Side chains and backbone at a nanobody interface with a SnoaL-like protein

A binder at this site on a SnoaL-like domain-containing protein must reconcile two kinds of chemistry. Helices present largely nonpolar side chains, whose burial is favorable, while the neighboring strand and loops present polar backbone groups, which are costly to bury without hydrogen-bonding partners. The binder considered here is a nanobody. All structures and changes in binding below come from computation, not experiment.

The target sequence is MTTDNKNIVQGALTALVATGDVDALASLLSDDFVHHRPDATSKTKAEWLAAVGAALVPLGGMQVEIQHVLADGDHVVMHSKRRLPGAGPEIAVVDIWRLDEGLIAEAWEIIEPVTQAAANLTWWESADH

The starting nanobody is EVQLVESGGGLVRAGGSLRLSCAASLRTSDISVNAMGWFRQDPGKEREFVAAIGYLGWIWSYPDSVKGRFTISKDNARNAVYLQMNNLKPEDTAVYYCAVVVKRRSDGTHLEYWGQGTQVTVSS

Computed backbone of the complex, before any changes:
Amino acid sequence: MTTDNKNIVQGALTALVATGDVDALASLLSDDFVHHRPDATSKTKAEWLAAVGAALVPLGGMQVEIQHVLADGDHVVMHSKRRLPGAGPEIAVVDIWRLDEGLIAEAWEIIEPVTQAAANLTWWESADH
Amino acid sequence: EVQLVESGGGLVRAGGSLRLSCAASLRTSDISVNAMGWFRQDPGKEREFVAAIGYLGWIWSYPDSVKGRFTISKDNARNAVYLQMNNLKPEDTAVYYCAVVVKRRSDGTHLEYWGQGTQVTVSS
Repeated sequence: MTTDNKNIVQGALTALVATGDVDALASLLSDDFVHHRPDATSKTKAEWLAAVGAALVPLGGMQVEIQHVLADGDHVVMHSKRRLPGAGPEIAVVDIWRLDEGLIAEAWEIIEPVTQAAANLTWWESADH
Repeated sequence: EVQLVESGGGLVRAGGSLRLSCAASLRTSDISVNAMGWFRQDPGKEREFVAAIGYLGWIWSYPDSVKGRFTISKDNARNAVYLQMNNLKPEDTAVYYCAVVVKRRSDGTHLEYWGQGTQVTVSS
């Protein structure tokens, strides 16, 4: 189960990037797929696929280095480092996927630009600095 | 129809290098290459993605096992993809498969073709 779920998630990324065809990605998502955002809003399957499709051209040439793929039950976590095209900065990305009956049913994504990591850490540190 | 010709595998000592090649011959003008990449498979295990160059030049790879040691490149004129494998380790021993994704212009479908695989053996 967990190995199959890892393969499904990796296959979804491969299908999208290999073809540029959002419909290939769409076929791996359940009809009621939801993409959760960190601000407690969400996108429907159609809204999320539209956003993914709109991003493919501007992000052409992106390099994705997958660091970890972990699975537990019906959830898969993919941790990647990505280099934006040109001289663009690195970003750290964590994607969490929930699978149901072999389809991706939910997703959560956390993106952090590496150049802004120090500023984000001040949230946890003493205000005397 | 697509035919894939793989080459460059073999036996090498740890620390050595190999360069895998895979060229796609397109039998019709109705198809074009969208992506090319490499997978590998140990006996008794599932096939593992290594690296690919995809639509609009997207590149992705699994860096933990091959970090900084493998480089993928493409020759668009020849429809060929290469995997430069440096500082090879015994755990890199596997059958390496070339895969290609093409798009058929007449109906917009995508088709996946696989090479026969080439053995890479790294001795300690």

Numbering runs sequentially along each chain, without an antibody convention. Every substitution is in the binder, and each variant is made from, and compared with, the best design so far.

The first variant combines Tyr55 to Leu in CDR2 with His110 to Lys in CDR3. Tyr55 shares a backbone hydrogen bond with target Val17 and rests on target Thr19 and Gly20, while His110 lies against target Thr19 and Asp21. The pair is predicted to reduce affinity greatly. No reliable pose emerges, so neither substitution can be singled out.

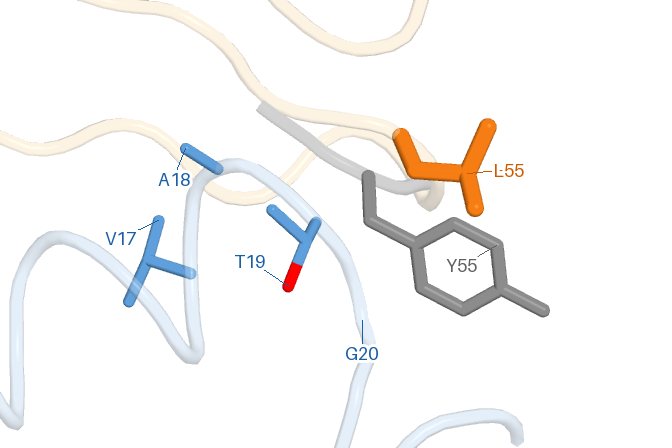
Tyr55 to Leu beside target Val17 to Gly20, with the old side chain gray, the new one orange and target residues blue. Only one of the repeated predictions is pictured each time, with dashes for its possible hydrogen bonds; only those that persist from model to model count as bonds in the text.

Tyr55 to Val and His110 to Arg alter the same contacts around target Thr19. The computed verdict is an impaired binder, again without a dependable pose. A positive charge offered to target Asp21 is apparently not enough to make either pair favorable.

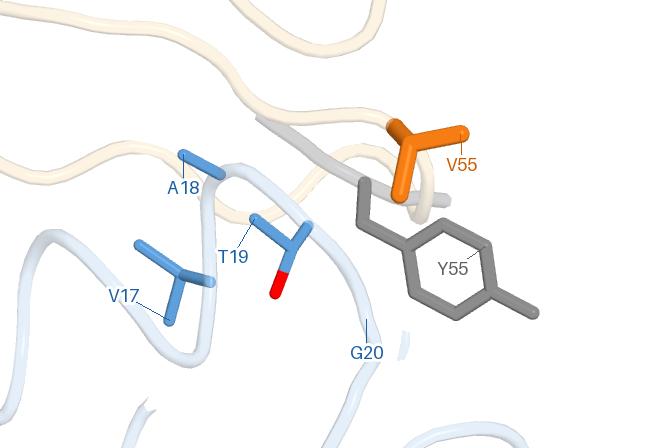
Tyr55 to Val, with target Val17, Ala18, Thr19 and Gly20.

Next, Trp58 to Ile in CDR2 accompanies His110 to Tyr, beside target Thr19 and Asp21. Trp58 touches target Val17, Leu56, Leu59, Met62 and Val64, and hydrogen-bonds to the backbone of target Leu56 and Leu59. Incorporating both is expected to boost affinity, and this becomes the best design so far. Ile58 touches only target Val17 and Met62, while Tyr110 keeps the histidine's partners. Lost contacts do not explain a gain, though a compact side chain may fit with less strain.

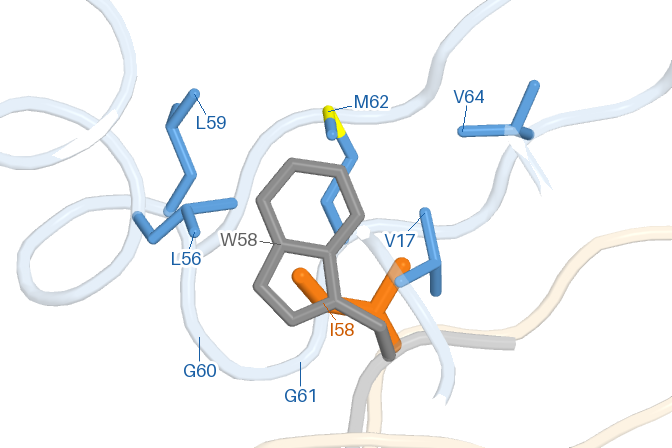
Trp58 to Ile, with target Val17, Leu56, Leu59, Met62 and Val64.

Leu56 to Lys is paired with Tyr110 to His. The binder's Leu56, in CDR2, meets target Val57 and bonds through its backbone to target Gly61; Tyr110 covers target Thr19 and Asp21. Predicted recognition is about equal to that of the best design so far, which is retained. Lys56 keeps only the backbone bond, and His110 touches only target Thr19. Unless the effects cancel, this suggests that Ile58 supplied much of the earlier gain.

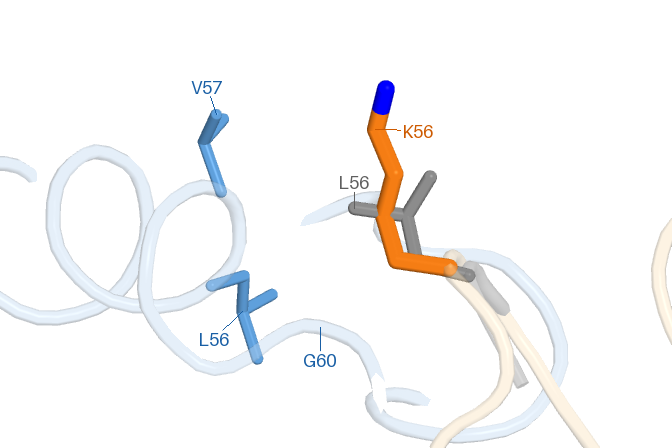
Leu56 to Lys, with target Leu56, Val57 and Gly60.

Gly54 to Pro changes a CDR2 residue that grazes target Val17 and Ala18, while Tyr110 to Trp enlarges the ring on target Thr19 and Asp21. Together they are predicted to reduce affinity sharply. No pose is convincing; proline may forbid a backbone conformation that glycine allows, or the indole may be too bulky.

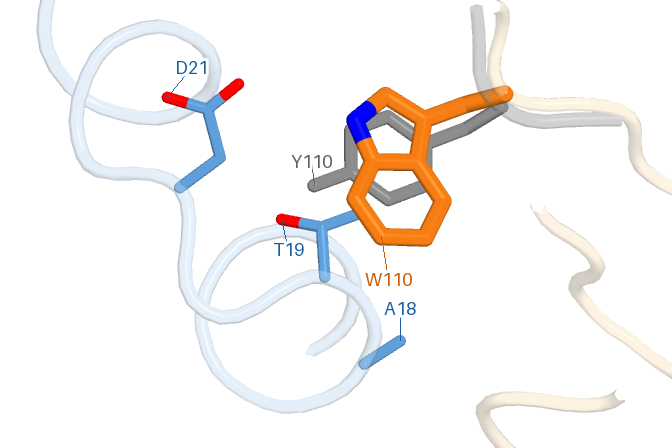
Tyr110 to Trp, with target Ala18, Thr19 and Asp21.

Ser61 to Gly comes with Val101 to Arg. Ser61, in CDR2, pairs its backbone with target Val64 and Ile66, and Val101, in CDR3, just reaches target Ala18. The modelled result is a severely impaired binder with no settled pose. Glycine can form the same bonds, but its flexibility may make them costlier to hold.

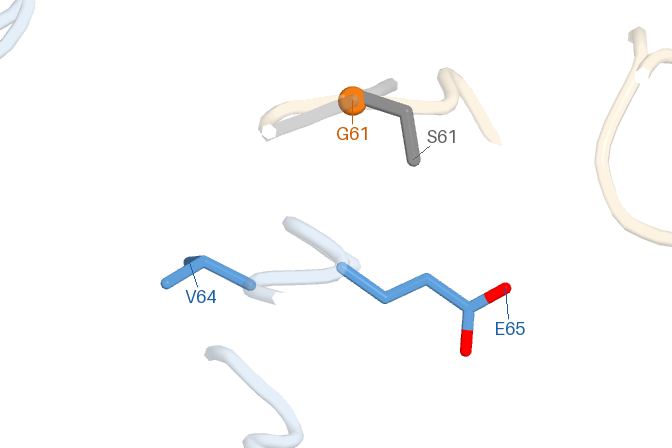
Ser61 to Gly, overlaid on the earlier design's pose, with target Val64 and Glu65.

Ser61 to Gly, at the same strand pairing, is then combined with Tyr110 to Leu, over target Thr19 and Asp21. Incorporating these is expected to lower affinity greatly, and the pose is again uncertain. Suspicion falls on the shared glycine, although it is never tested alone.

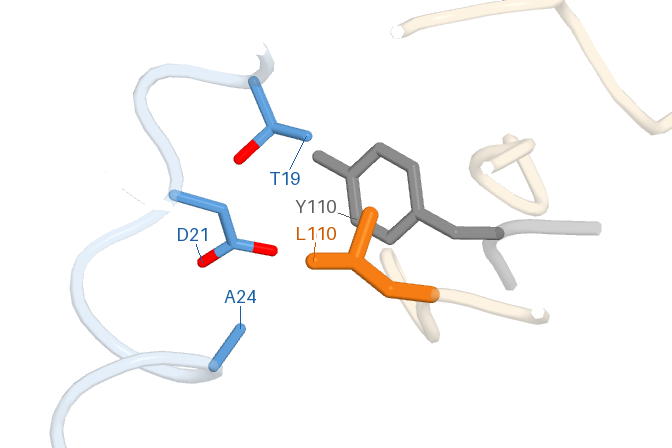
Tyr110 to Leu, with target Thr19, Asp21 and Ala24.

Leu56 to Ile and Ile58 to Val replace residues that touch target Val57 and Gly61, and target Val17 and Met62, respectively. Computed recognition is poorer than in the best design so far. The pose shifts: Ile56 reaches target Val17 and Leu56, Val58 takes over the backbone bonds from the binder's Ile59 to target Met62 and Val64, and Ile59 moves onto target Leu13 and Val17. Even conservative substitutions can apparently push the strand into a less favorable register.

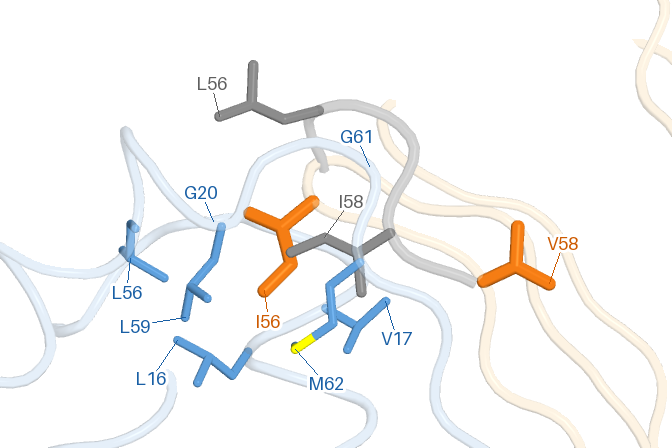
Leu56 to Ile and Ile58 to Val, with target Val17, Leu56, Gly61 and Met62.

Ile59 to Leu and Ser61 to Arg both lie in the paired CDR2 segment. Ile59 bonds to the backbone of target Met62 and Val64 and leans on target Gln63, while Ser61 continues the pairing to target Ile66. The variant is predicted to lose much of its affinity, and has no credible pose. Leucine favors strands less than isoleucine does, and arginine may crowd the interface.

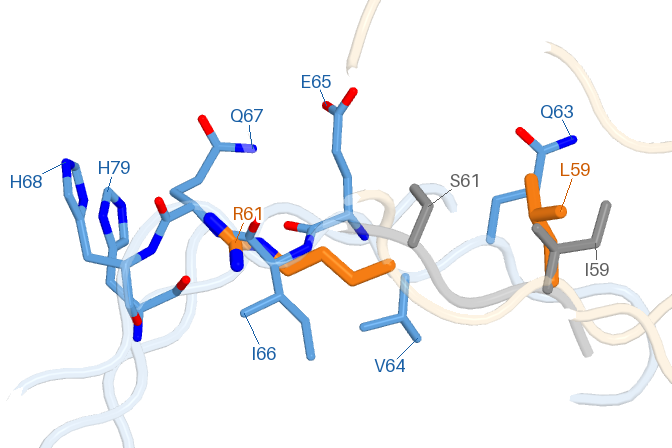
Ile59 to Leu and Ser61 to Arg, overlaid on the earlier design's pose, with target Gln63 to His68.

Tyr55 to Val is next joined by Ser61 to Pro. Tyr55 now touches target Leu56 as well as Val17, Thr19 and Gly20, and Ser61 pairs with target Val64 and Ile66. The prediction is a greatly impaired binder. No pose can be trusted, but proline lacks an amide hydrogen and would plausibly interrupt the pairing.

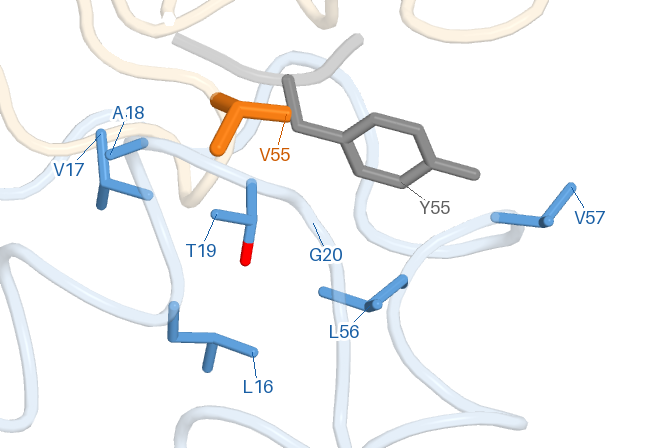
Tyr55 to Val, with target Leu16 to Gly20, Leu56 and Val57.

Tyr55 to Val, at those same contacts, is also tried with Val101 to Ile, at the fringe of target Ala18. Incorporating them is expected to leave affinity essentially unaltered, and they are not carried forward. Val55 still bonds to target Val17 and covers target Thr19 and Gly20, while Ile101 remains peripheral. The ring at 55 thus seems dispensable, which points to Pro61, and less securely Arg110, in the earlier losses with Val55.

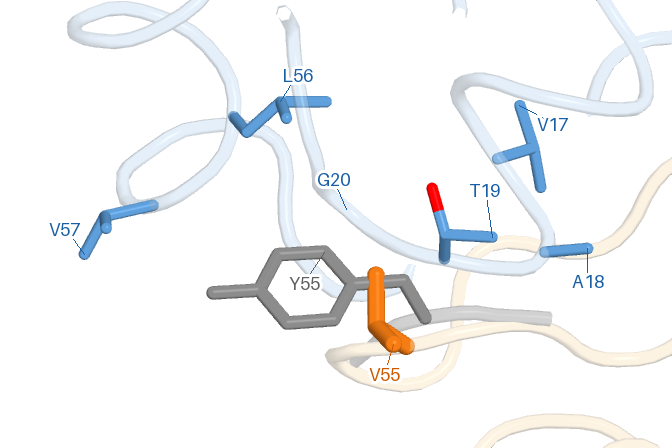
Tyr55 to Val, with target Val17 to Gly20, Leu56 and Val57.

Ala35 to Thr alters a CDR1 residue resting on target Ala18, and Gly57 to Asp a CDR2 residue brushing target Gly61 and Met62. Predicted recognition falls below that of the best design so far. Thr35 and Tyr55 gain hydrogen bonds to the backbone of target Ala18, but the binder's Asn34 loses its bond to target Thr19, and Asp57 adds no contact. The exchange may be unfavorable, or the loop may need glycine.

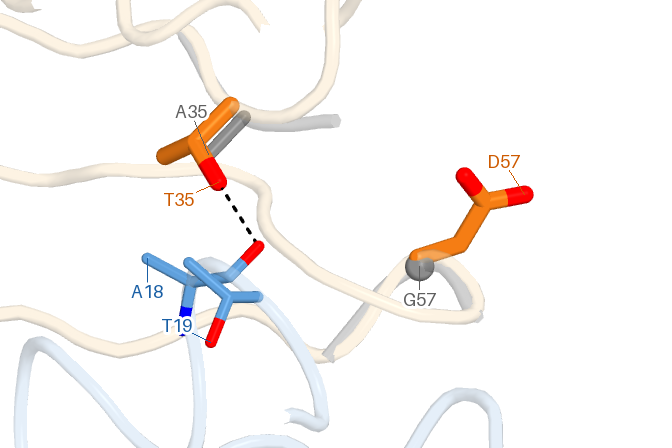
Ala35 to Thr, from the variant also carrying Gly57 to Asp, with target Ala18 and Thr19.

Gly57 to Lys, near target Gly61 and Met62, is combined with Ile58 to Val, against target Val17 and Met62. The pair is predicted to reduce affinity severely, leaving no reliable pose. Both positions have featured in earlier losses, so a constrained loop and a shortened nonpolar contact are both plausible causes.

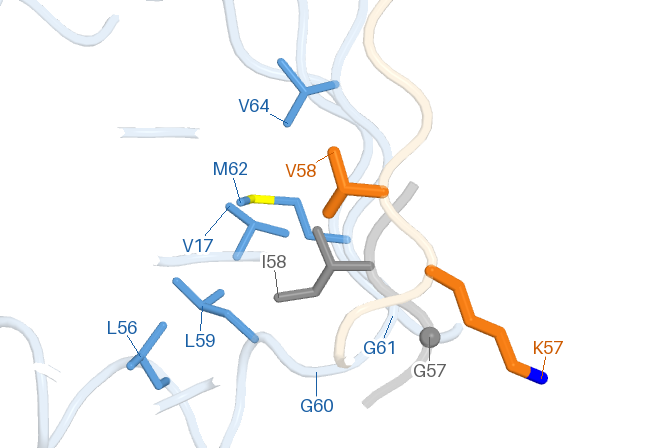
Gly57 to Lys and Ile58 to Val, with target Val17, Leu56, Leu59 to Met62 and Val64.

Ile59 to Phe alters the strand residue lying on target Gln63, and Tyr110 to Thr removes the ring from target Thr19 and Asp21. The computed verdict is a much weaker binder, whose pose is unresolved. As with leucine, losing the β-branched side chain at 59 may contribute.

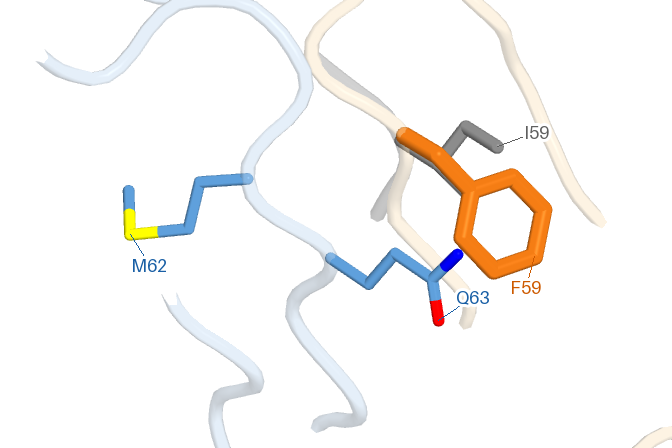
Ile59 to Phe, with target Met62 and Gln63.

Asn34 to Tyr replaces a CDR1 residue bonded to the backbone of target Thr19, while Tyr55 to Gly removes the side chain covering target Thr19, Gly20 and Leu56. Incorporating both is expected to cut affinity greatly. No dependable pose results, perhaps because polar and nonpolar contacts around target Thr19 are disturbed together.

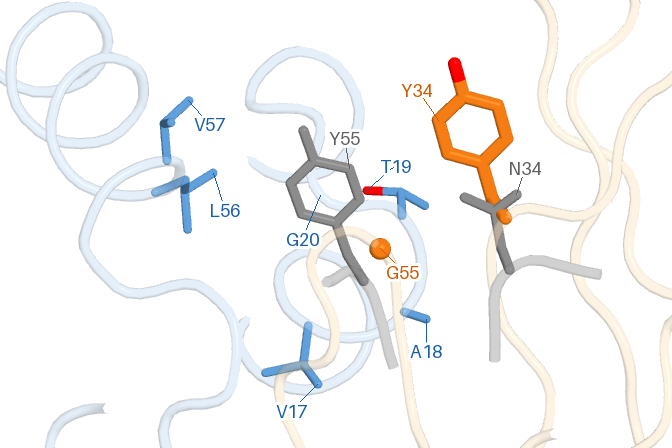
Asn34 to Tyr and Tyr55 to Gly, with target Val17 to Gly20, Leu56 and Val57.

Leu56 to Asn is paired with Trp60 to Leu. The binder's Leu56 contacts target Val57 and Gly61, and Trp60, in CDR2, lies on target Thr14, Val17, Ala18 and Val64. Modelled recognition improves, making this the best design so far. Asn56 keeps the bond to target Gly61, touches target Gly60 and hydrogen-bonds to the backbone of target Leu56 and Val57, probably satisfying carbonyls at a helix end. Leu60 gives up target Ala18 but reaches target Leu13 and Ile66, suggesting a better fit between helix and strand. Either could account for the gain.

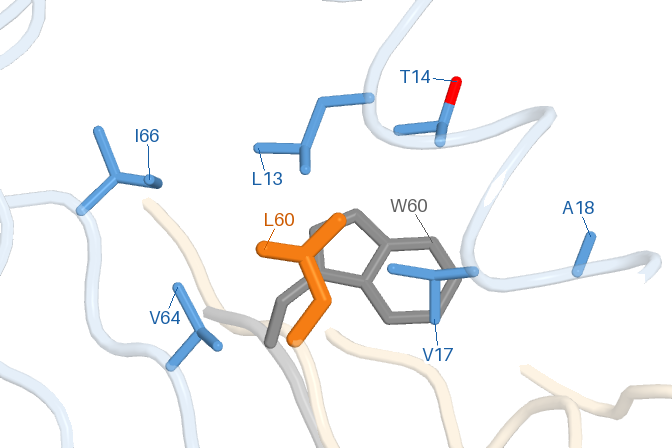
Trp60 to Leu, with target Leu13, Thr14, Val17, Ala18, Val64 and Ile66.

Gly54 to Arg, close to target Val17 and Ala18, comes with Tyr110 to Gln, over target Thr19 and Asp21. These are predicted to reduce affinity greatly. Arg54 bonds to the backbone of target Val17 and Ala18, and Gln110 to that of target Thr19. However, the binder's Asn34 loses its bond to target Ala18, and Tyr55 loses its hold on target Val17 and Thr19. The new bonds seem to displace existing ones, consistent with little room at 54.

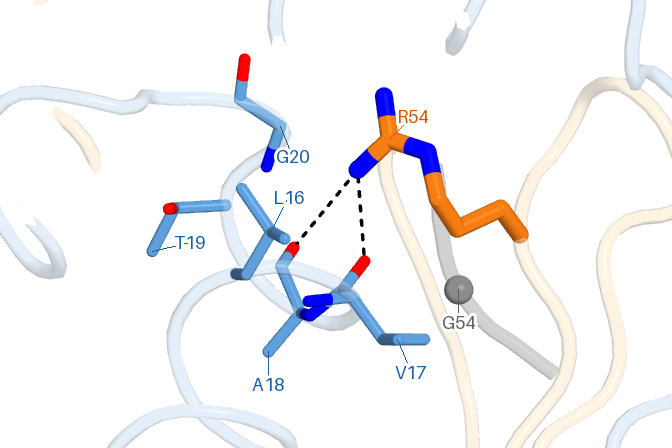
Gly54 to Arg, with target Leu16 to Gly20.

The best design overall carries Leu56 to Asn, Trp58 to Ile, Trp60 to Leu and His110 to Tyr. It is predicted to bind far better than the starting nanobody, with moderate confidence in the modelled interface.

Its sequence is EVQLVESGGGLVRAGGSLRLSCAASLRTSDISVNAMGWFRQDPGKEREFVAAIGYNGIILSYPDSVKGRFTISKDNARNAVYLQMNNLKPEDTAVYYCAVVVKRRSDGTYLEYWGQGTQVTVSS

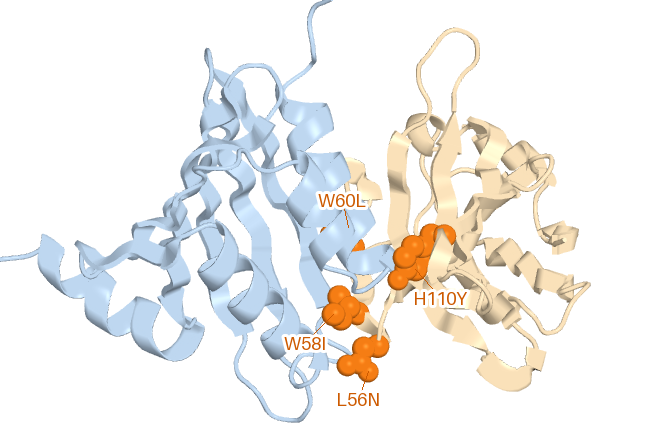
The final complex, with the target pale blue, the binder pale orange and the substituted side chains as orange spheres.

The predictions favor an interface carried by CDR2, with the binder's Ile59 and Ser61 pairing along the backbone of target Met62, Val64 and Ile66. They favor medium-sized aliphatic side chains at binder positions 58 and 60, against target Val17 and its nonpolar neighbors, together with a small amide at 56 for the nearby backbone. Around target Ala18 to Asp21, they support the binder's Asn34 and Ala35, tyrosine or valine at 55, and tyrosine or histidine at 110. Since substitutions come in pairs, individual preferences remain inferences. On that basis, the changes to avoid are replacing the binder's Gly54 or Gly57, shortening Ile58 to valine, putting leucine or phenylalanine at 59 or glycine, proline or arginine at 61, and adding hydrogen bonds at the expense of existing ones.